A protein surface that mixes charged side chains with oily ones poses an awkward chemical problem: a binder has to cover the oily parts without cutting the charges off from water or a partner. The target here, an HK97 gp10 family phage protein from Hyphomicrobiales, offers such a mixture across its helices, strands and loops.

Target: MSHLKALKLTSAVPFRASVDPVQRSREKMIAALSEQKQMAEAKIAGQAFTPTHIVRKKNAEGVRVEVEAPKRVRQGWFIDGNGKVFFAIRYAGKAIEFAKDKNAIEAGELSALPKIIDTLIEAVRAGELDAQLTAAAVERGKMLRRAG

Starting nanobody: QVQLVESGGGSVQAGGSLRLSCAASGYISSYYLIGWFRQAPGKEREGVAALGTISRSAYYADSVKGRFTVSLDNAKNTVYLQMNSLKPEDTALYYCAANRYFGGGTFSASDFHYWGQGTQVTVSA

This is the structural model for those sequences.
């Protein structure tokens, strides 16, 4: 108790924009869809896709620093046994059902993916996937509590 | 390499307006969030506003809601901060910052990885 009196005690809060959980889920999904679009565009153009992210590591002095490192991005599209291209996306460790029992969007060919993904981004902005995003987040929360 | 350049700072009397610009190198859509931060002399840097460049959602600190507006011009690769009804407490060095990767969904300064040099805003009583 007496040691605290040697400090300048105050009331302060860090800046955090108030973001409700639904809007946060939309932001995460839109970011993921944007990455998928970039990956598809690179594939169509015959170019490398080399995404990165920021990781926190300890340097030689034991101090935590932030460094840019390669990011692993799971490819969302797949090709069936007939050579037809489909697009799917995951959120909170689950594949998203775009409608009841509909886990994928038929693209037909790779070149159709960028426009399909743009349409999905607009759907997320409009809240058309809010229920799916919320359900996935709730299920992940149950998994983490049971595991932990 | 990301480069951010702020402009539009200056001196204004209380009640006045200024518009700040943040020009970004590369494509603005490659940044998930563009944010505005400010630092007054002797104070810690604080968040002011942020914009999800793809989501188009805007976020504001309570102290500026209703007075400040953030917007994006994709063609010019530029984010704007319109500051109206300025008060002396808005006096600060204003920074533009970007988060290229949306991982945690927060808007604290520690989530932003690219920073501009700053532009001074001075509001006299």
């Amino acid at each position: 108790m007496s040691h605290l009196k040697a400090l300048k005690l105050t009331s302060a809060v860090p800046f955090r924009a108030s973001v409700d959980p639904v809007q946060r889920s939309r932001e995460k999904m839109i970011a993921a869809l944007s990455e998928q679009k970039q990956m598809a565009e690179a594939k169509i153009a015959g170019q490398a896709f080399t995404p990165t992210h920021i990781v926190r590591k300890k340097n030689a002095e034991g101090v935590r620093v932030e460094v840019e490192a390669p990011k692993r991005v799971r490819q969302g599209w797949f090709i069936d046994g007939n050579g037809k291209v489909f697009f799917a996306i995951r959120y909170a460790g689950k594949a998203i059902e775009f409608a009841k029992d509909k886990n994928a969007i038929e693209a037909g060919e790779l070149s159709a993916l960028p426009k399909i993904i743009d349409t999905l981004i607009e759907a997320v902005r409009a809240g058309e996937l809010d229920a799916q995003l919320t359900a996935a987040a709730v299920e992940r929360g149950k998994m983490l509590r049971r595991a932990g | 390499q990301v480069q951010l350049v702020e402009s539009g700072g200056g001196s204004v009397q209380a009640g006045g307006s200024l518009r700040l610009s943040c020009a970004a190198s590369g494509y603005i859509s490659s940044y998930y969030l563009i944010g505005w931060f400010r630092q007054a002399p002797g104070k810690e840097r604080e968040g002011v506003a942020a914009l999800g460049t793809i989501s188009r959602s805007a976020y504001y600190a309570d102290s500026v809601k209703g007075r400040f507006t953030v917007s994006l011009d994709n063609a010019k690769n530029t984010v704007y901060l319109q500051m109206n009804s300025l008060k002396p407490e808005d006096t600060a060095l204003y920074y533009c910052a970007a988060n290229r990767y949306f991982g945690g969904g927060t808007f604290s300064a520690s989530d932003f990885h690219y920073w501009g040099q700053g532009t001074q805003v001075t509001v006299s009583a």

All structures and shifts in binding below come from computation, not experiment. Residues are numbered sequentially along each chain, without an antibody numbering scheme. Every change is made in the nanobody, here in its binding loops CDR1, CDR2 and CDR3. Each round is compared with the best design so far, the reference, which begins as the starting nanobody.

Problem: True or false: R56Q, Y101I and F107Y together are predicted to favor binding.

Solution: False; they are predicted to disfavor it. The changes remove a charge from CDR2 and alter two CDR3 rings, but neither design settles into a reliable pose, so contacts cannot explain the result.

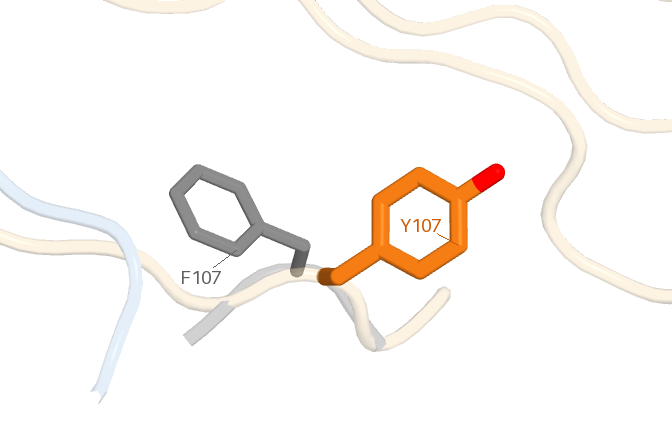
F107Y with the old binder laid onto the new pose and no target residue near enough to draw; close-ups show old side chains in gray, new ones in orange and target residues in blue. These views use one predicted model apiece and draw its polar contacts as dashes; a bond that most other predictions lack is treated as absent in the text.

Problem: Is predicted binding preserved with Y32Q, T106G and S110R?

Solution: Preserved and greatly improved, making this the reference. A defined pose appears. In CDR1, Q32 hydrogen-bonds to the backbone of target E27 and rests on target A31. In CDR3, G106 makes no lasting contact and R110 only grazes target R56 and E66. The slimmer glutamine may fit the helix better than tyrosine, but the three changes share the credit.

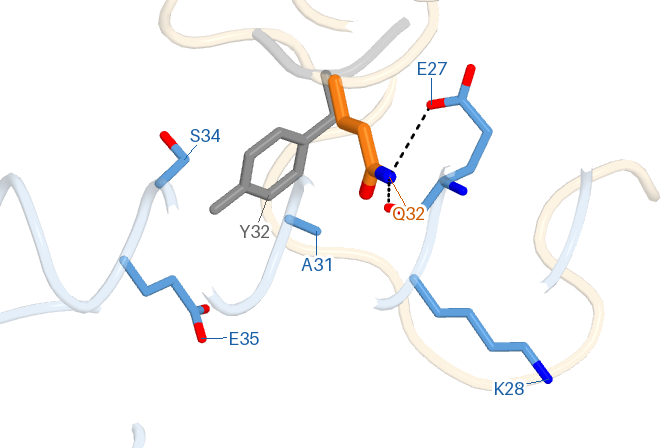
Y32Q beside target E27, A31 and S34.

Problem: What does L33I do to predicted affinity?

Solution: Reduces it. Both side chains merely brush target E27 from CDR1, yet binder Y59 loses its packing on target F15, and binder F107 its packing on target R16 and R24. Branching closer to the backbone may nudge the neighboring loops.

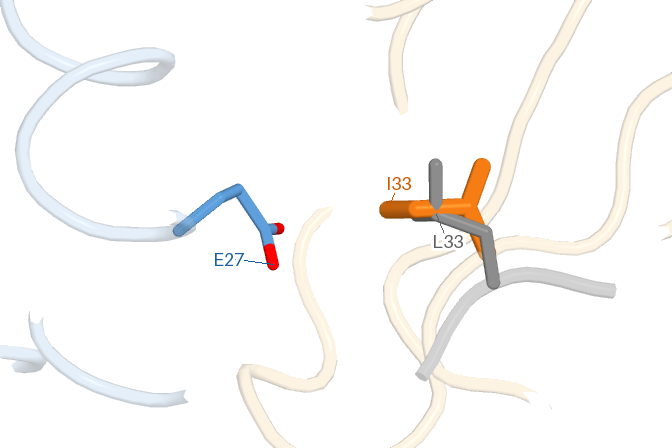
L33I beside target E27.

Problem: True or false: S57T, F107V and R110H should favor binding in the model.

Solution: False; predicted binding falls sharply. T57 in CDR2 gains a hydrogen bond to target Q23, and H110 stays peripheral. But where F107 covers target F15, R16, V19 and R24, the smaller valine reaches only F15 and A17. Binder R56 also loses its salt bridge to target E122.

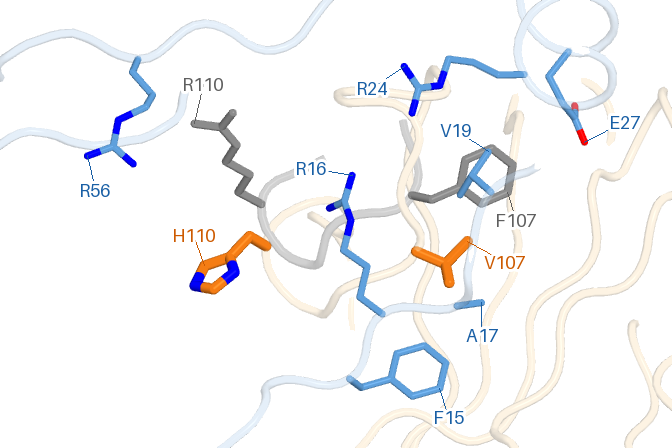
F107V and R110H with target F15, R16, V19, R24 and R56.

Problem: Does predicted binding survive Y101L?

Solution: Yes, and it improves, so L101 joins the reference. The CDR3 tyrosine hardly meets target E35 and K71, whereas leucine lies against target A31, S34 and E35. New hydrogen bonds link binder I54, R100 and F102 to target R125, T52 and E35, respectively. A compact, oily side chain seems to let the loops sit closer.

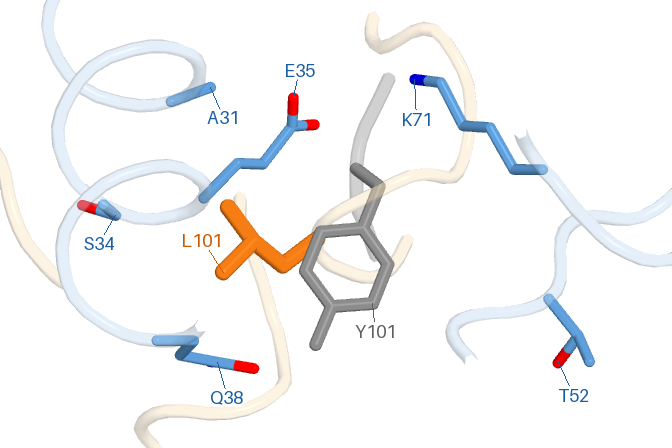
Y101L among target A31, S34, E35 and K71.

Problem: What do R56S, Y59E and L101Y do to expected affinity?

Solution: Reduce it greatly, leaving no dependable pose. Besides undoing the leucine, they remove binder R56's salt bridge to target E122 and binder Y59's ring from target F15, V19, Q23 and E27. Glutamate at this CDR2 position would also face the negative charge of target E27.

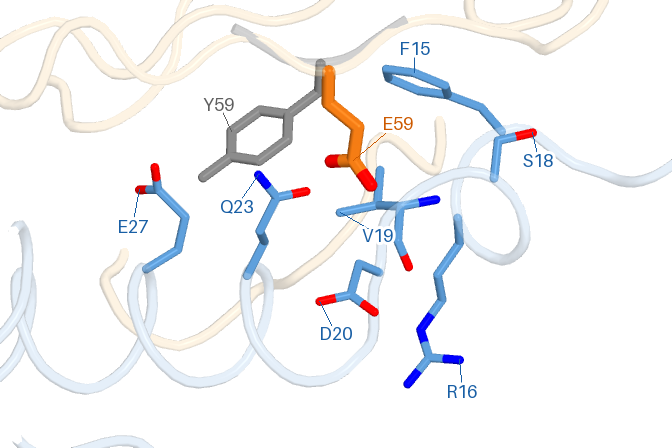
Y59E near target F15, V19 and E27, with the variant laid onto the earlier pose.

Problem: True or false: the model favors binding with G52F, I54Y and F107Y.

Solution: False; it strongly disfavors it, and the pose becomes uncertain. In CDR2, binder G52 lies just by target E27, where a ring may not fit, and binder I54 rests on target I30. F107's contacts are at stake too, so no single change can be blamed.

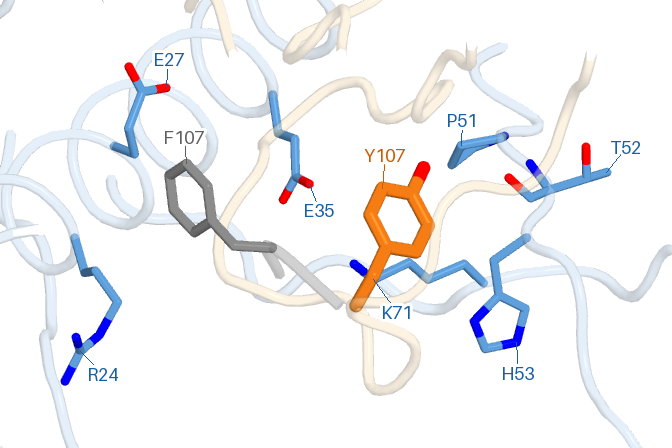
F107Y with target R24, E27 and E35, the variant laid onto the earlier pose.

Problem: Is modelled binding preserved in the F107W variant?

Solution: No, it is much reduced, with no convincing pose. Tryptophan is also aromatic, but its double ring is probably too large for the space phenylalanine fills among target F15, R16, V19 and R24.

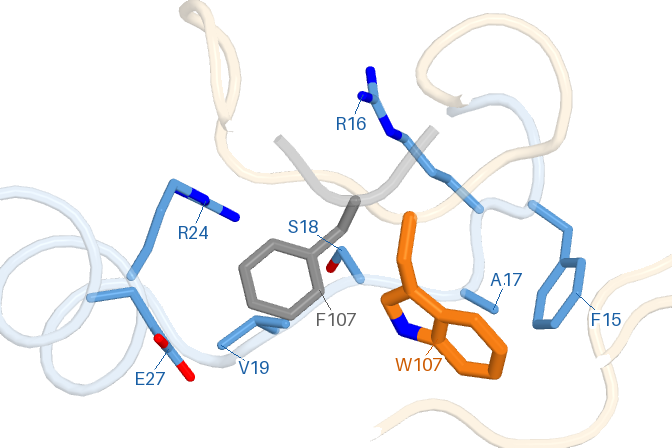
F107W among target F15, R16, V19 and R24.

Problem: How do Y31F, I54Y and S108G affect predicted affinity?

Solution: They raise it, and all three enter the reference. Binder Y54 trades isoleucine's packing on target I30 for packing on S34 and a hydrogen bond to Q38, keeping the backbone bond to R125. Neither F31 in CDR1 nor G108 in CDR3 holds a steady contact, while binder F102 lets go of target K71, and binder H113 of target E66. Y54 is the visible gain, though it is not tested alone.

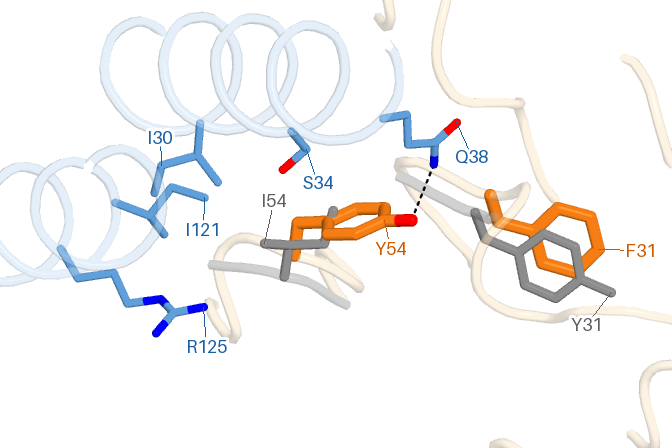
I54Y and Y31F, with target I30, S34, Q38 and R125.

Problem: True or false: R56L, F102G and F107Y are expected to favor binding.

Solution: False; a large loss is predicted. Binder L56 still leans on target R125 but cannot pair with E122. Binder F102 in CDR3 spans target E35, Q38, F49, P51 and V73, whereas glycine offers only a backbone bond to K71. Binder Y107 also misses target F15.

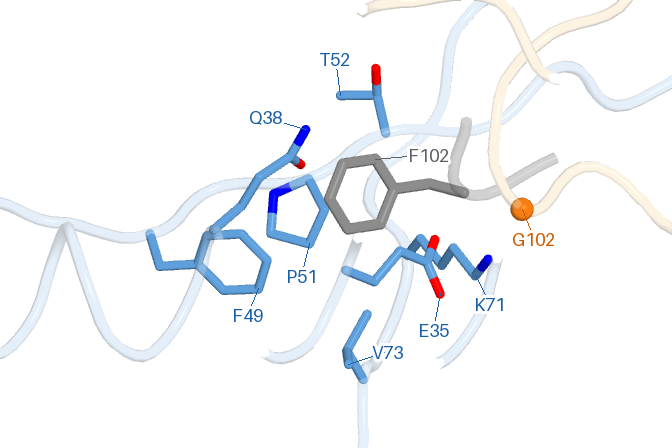
F102G beside target E35, Q38, F49, P51 and V73.

Problem: Is predicted binding preserved with L33Q, F102T and G103L?

Solution: No, it drops steeply, and no pose is trustworthy. Glutamine replaces the leucine now resting on target E27, threonine probably cannot fill F102's niche, and leucine adds bulk where G103 skims target E35 and H53.

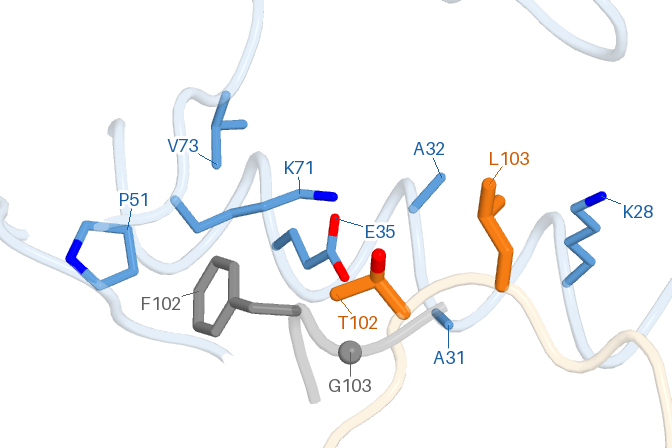
F102T and G103L near target E35, P51 and V73, with the variant laid onto the earlier pose.

Problem: What happens to computed affinity with G52P, Y59R and Y114L?

Solution: It falls a long way, and the pose is unresolved. Proline may restrict the CDR2 backbone near target E27. Arginine could pair with E27, but lacks the ring that binder Y59 lays on target F15 and V19. Binder Y114 in CDR3 has only a glancing contact with target I54 to lose.

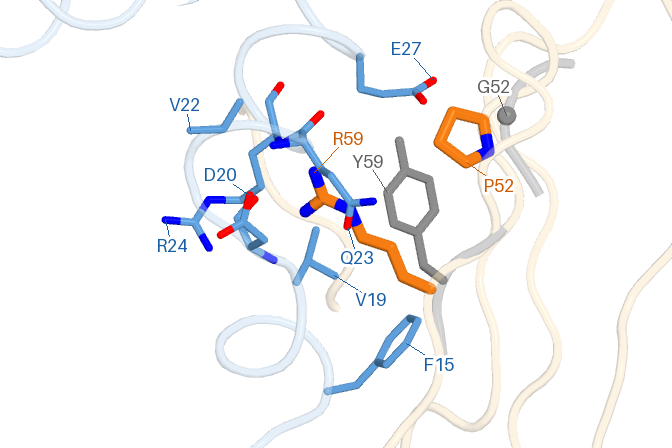
Y59R and G52P near target F15, V19 and E27, with the variant laid onto the earlier pose.

Problem: True or false: Y54F, F107I and Y114L would improve predicted binding.

Solution: False; they weaken it greatly. Binder F54 keeps target S34 and R125 but has no hydroxyl for Q38. Binder I107 holds target F15 and V19 while losing R16 and R24, and L114 makes no stable contact. Staying hydrophobic is apparently not enough.

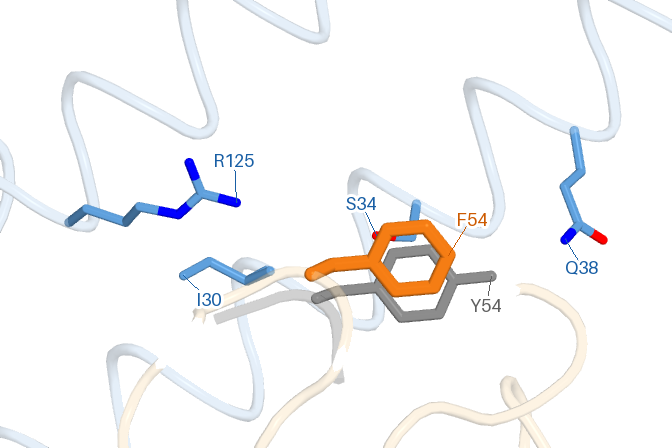
Y54F beside target S34, Q38 and R125.

Problem: Does modelled binding hold up with S29A, R56Q and F102D?

Solution: No, it is far weaker. Position 29 in CDR1 only grazes target Q38 either way. Binder Q56 loses the salt bridge to target E122, and binder D102 swaps the ring's broad packing for a backbone bond to target K71. Its charge may also be unwelcome near target E35.

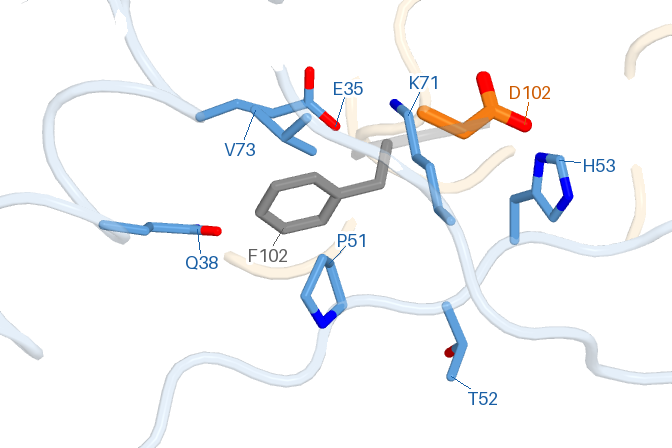
F102D near target E35, P51, K71 and V73.

Problem: What do R56S, Y59F and F107L do to predicted affinity?

Solution: Cut it severely, leaving no clear pose. Serine cannot form the salt bridge to target E122, phenylalanine lacks the hydroxyl that binder Y59 offers target E27, and leucine removes the flat ring at binder position 107. Any of these could matter.

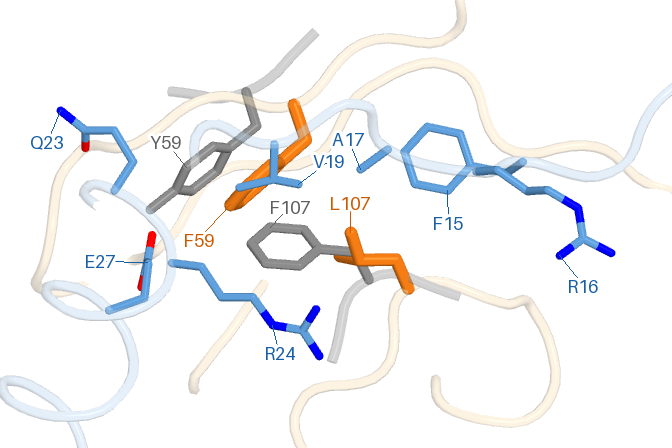
F107L and Y59F with target F15, V19, R24 and E27.

Problem: True or false: F102Y is predicted to favor binding.

Solution: False; it is strongly disfavored. Tyrosine hydrogen-bonds to target Q38 and, through its backbone, to K71, but loses F49, V73 and the backbone bond to E35. Binder Q32 regains its bond to target E27, while binder L33, S55 and L101 each lose packing. The hydroxyl seems to pull the ring out of its oily niche, at a cost the new bonds do not repay.

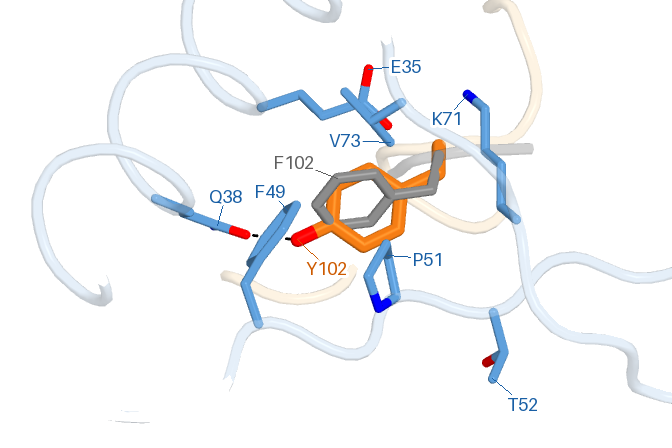
F102Y among target E35, Q38, F49, K71 and V73.

Problem: Is expected binding preserved with Q32Y, S55W and F102V?

Solution: No, it is much lower, and the pose is in doubt. Tyrosine restores bulk beside target A31, and valine shrinks the side chain at binder position 102. Tryptophan may crowd the spot in CDR2 where S55 hydrogen-bonds to target E27 and R125 and touches I30.

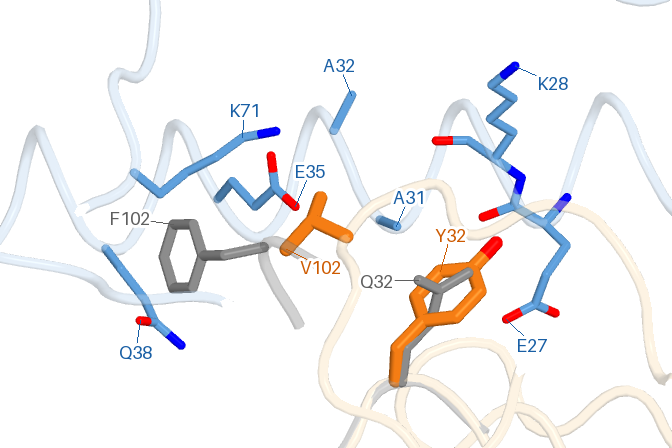
F102V and Q32Y near target E27, A31 and E35, with the variant laid onto the earlier pose.

Problem: What does F107R do to predicted affinity?

Solution: Reduces it sharply, and no reliable pose remains. Arginine would bring positive charge between target R16 and R24 while taking the ring off F15 and V19, probably a double penalty.

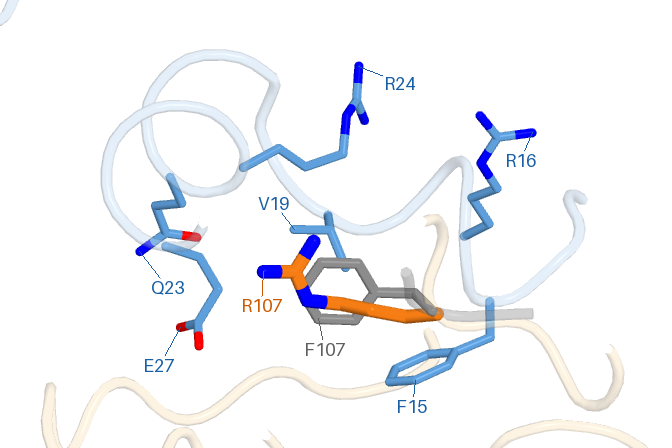
F107R near target F15, R16, V19 and R24, with the variant laid onto the earlier pose.

The best design carries Y31F, Y32Q, I54Y, Y101L, T106G, S108G and S110R. It has a confidently modelled interface and is predicted to bind far better than the start.

Final nanobody: QVQLVESGGGSVQAGGSLRLSCAASGYISSFQLIGWFRQAPGKEREGVAALGTYSRSAYYADSVKGRFTVSLDNAKNTVYLQMNSLKPEDTALYYCAANRLFGGGGFGARDFHYWGQGTQVTVSA

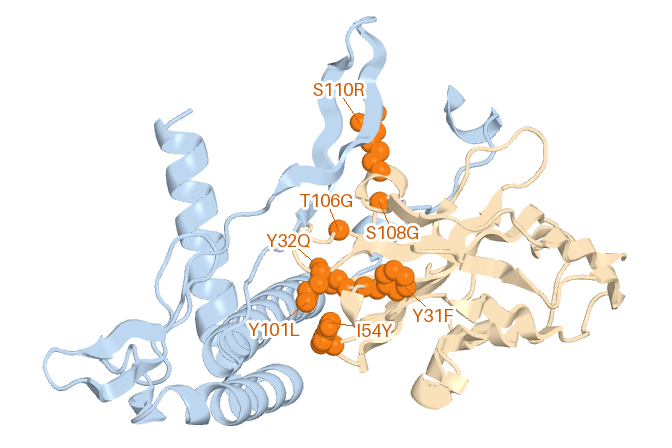
The final complex, with the target in pale blue, the binder in pale orange and side chains that differ from the start as orange spheres.

For this target, the predictions favor two plain phenyl rings in CDR3: binder F107 against target F15, R16, V19 and R24, and binder F102 against target E35, Q38, F49, P51 and V73. Every variant replacing either fares worse, with the clearest evidence from the lone changes F107W, F107R and F102Y. Along the target helix from E27 to E35, they favor leucine at binder positions 33 and 101, and probably glutamine at 32.

In CDR2, where the evidence comes from grouped changes, the predictions favor side chains that both pack and make polar contacts: binder Y54 for target Q38, S55 and Y59 for target E27, and R56 for target E122, despite the like charge of target R125 nearby. They argue against added bulk at binder G52, S55 and G103, and against trading the packing of either phenylalanine for a charge or an extra hydrogen bond.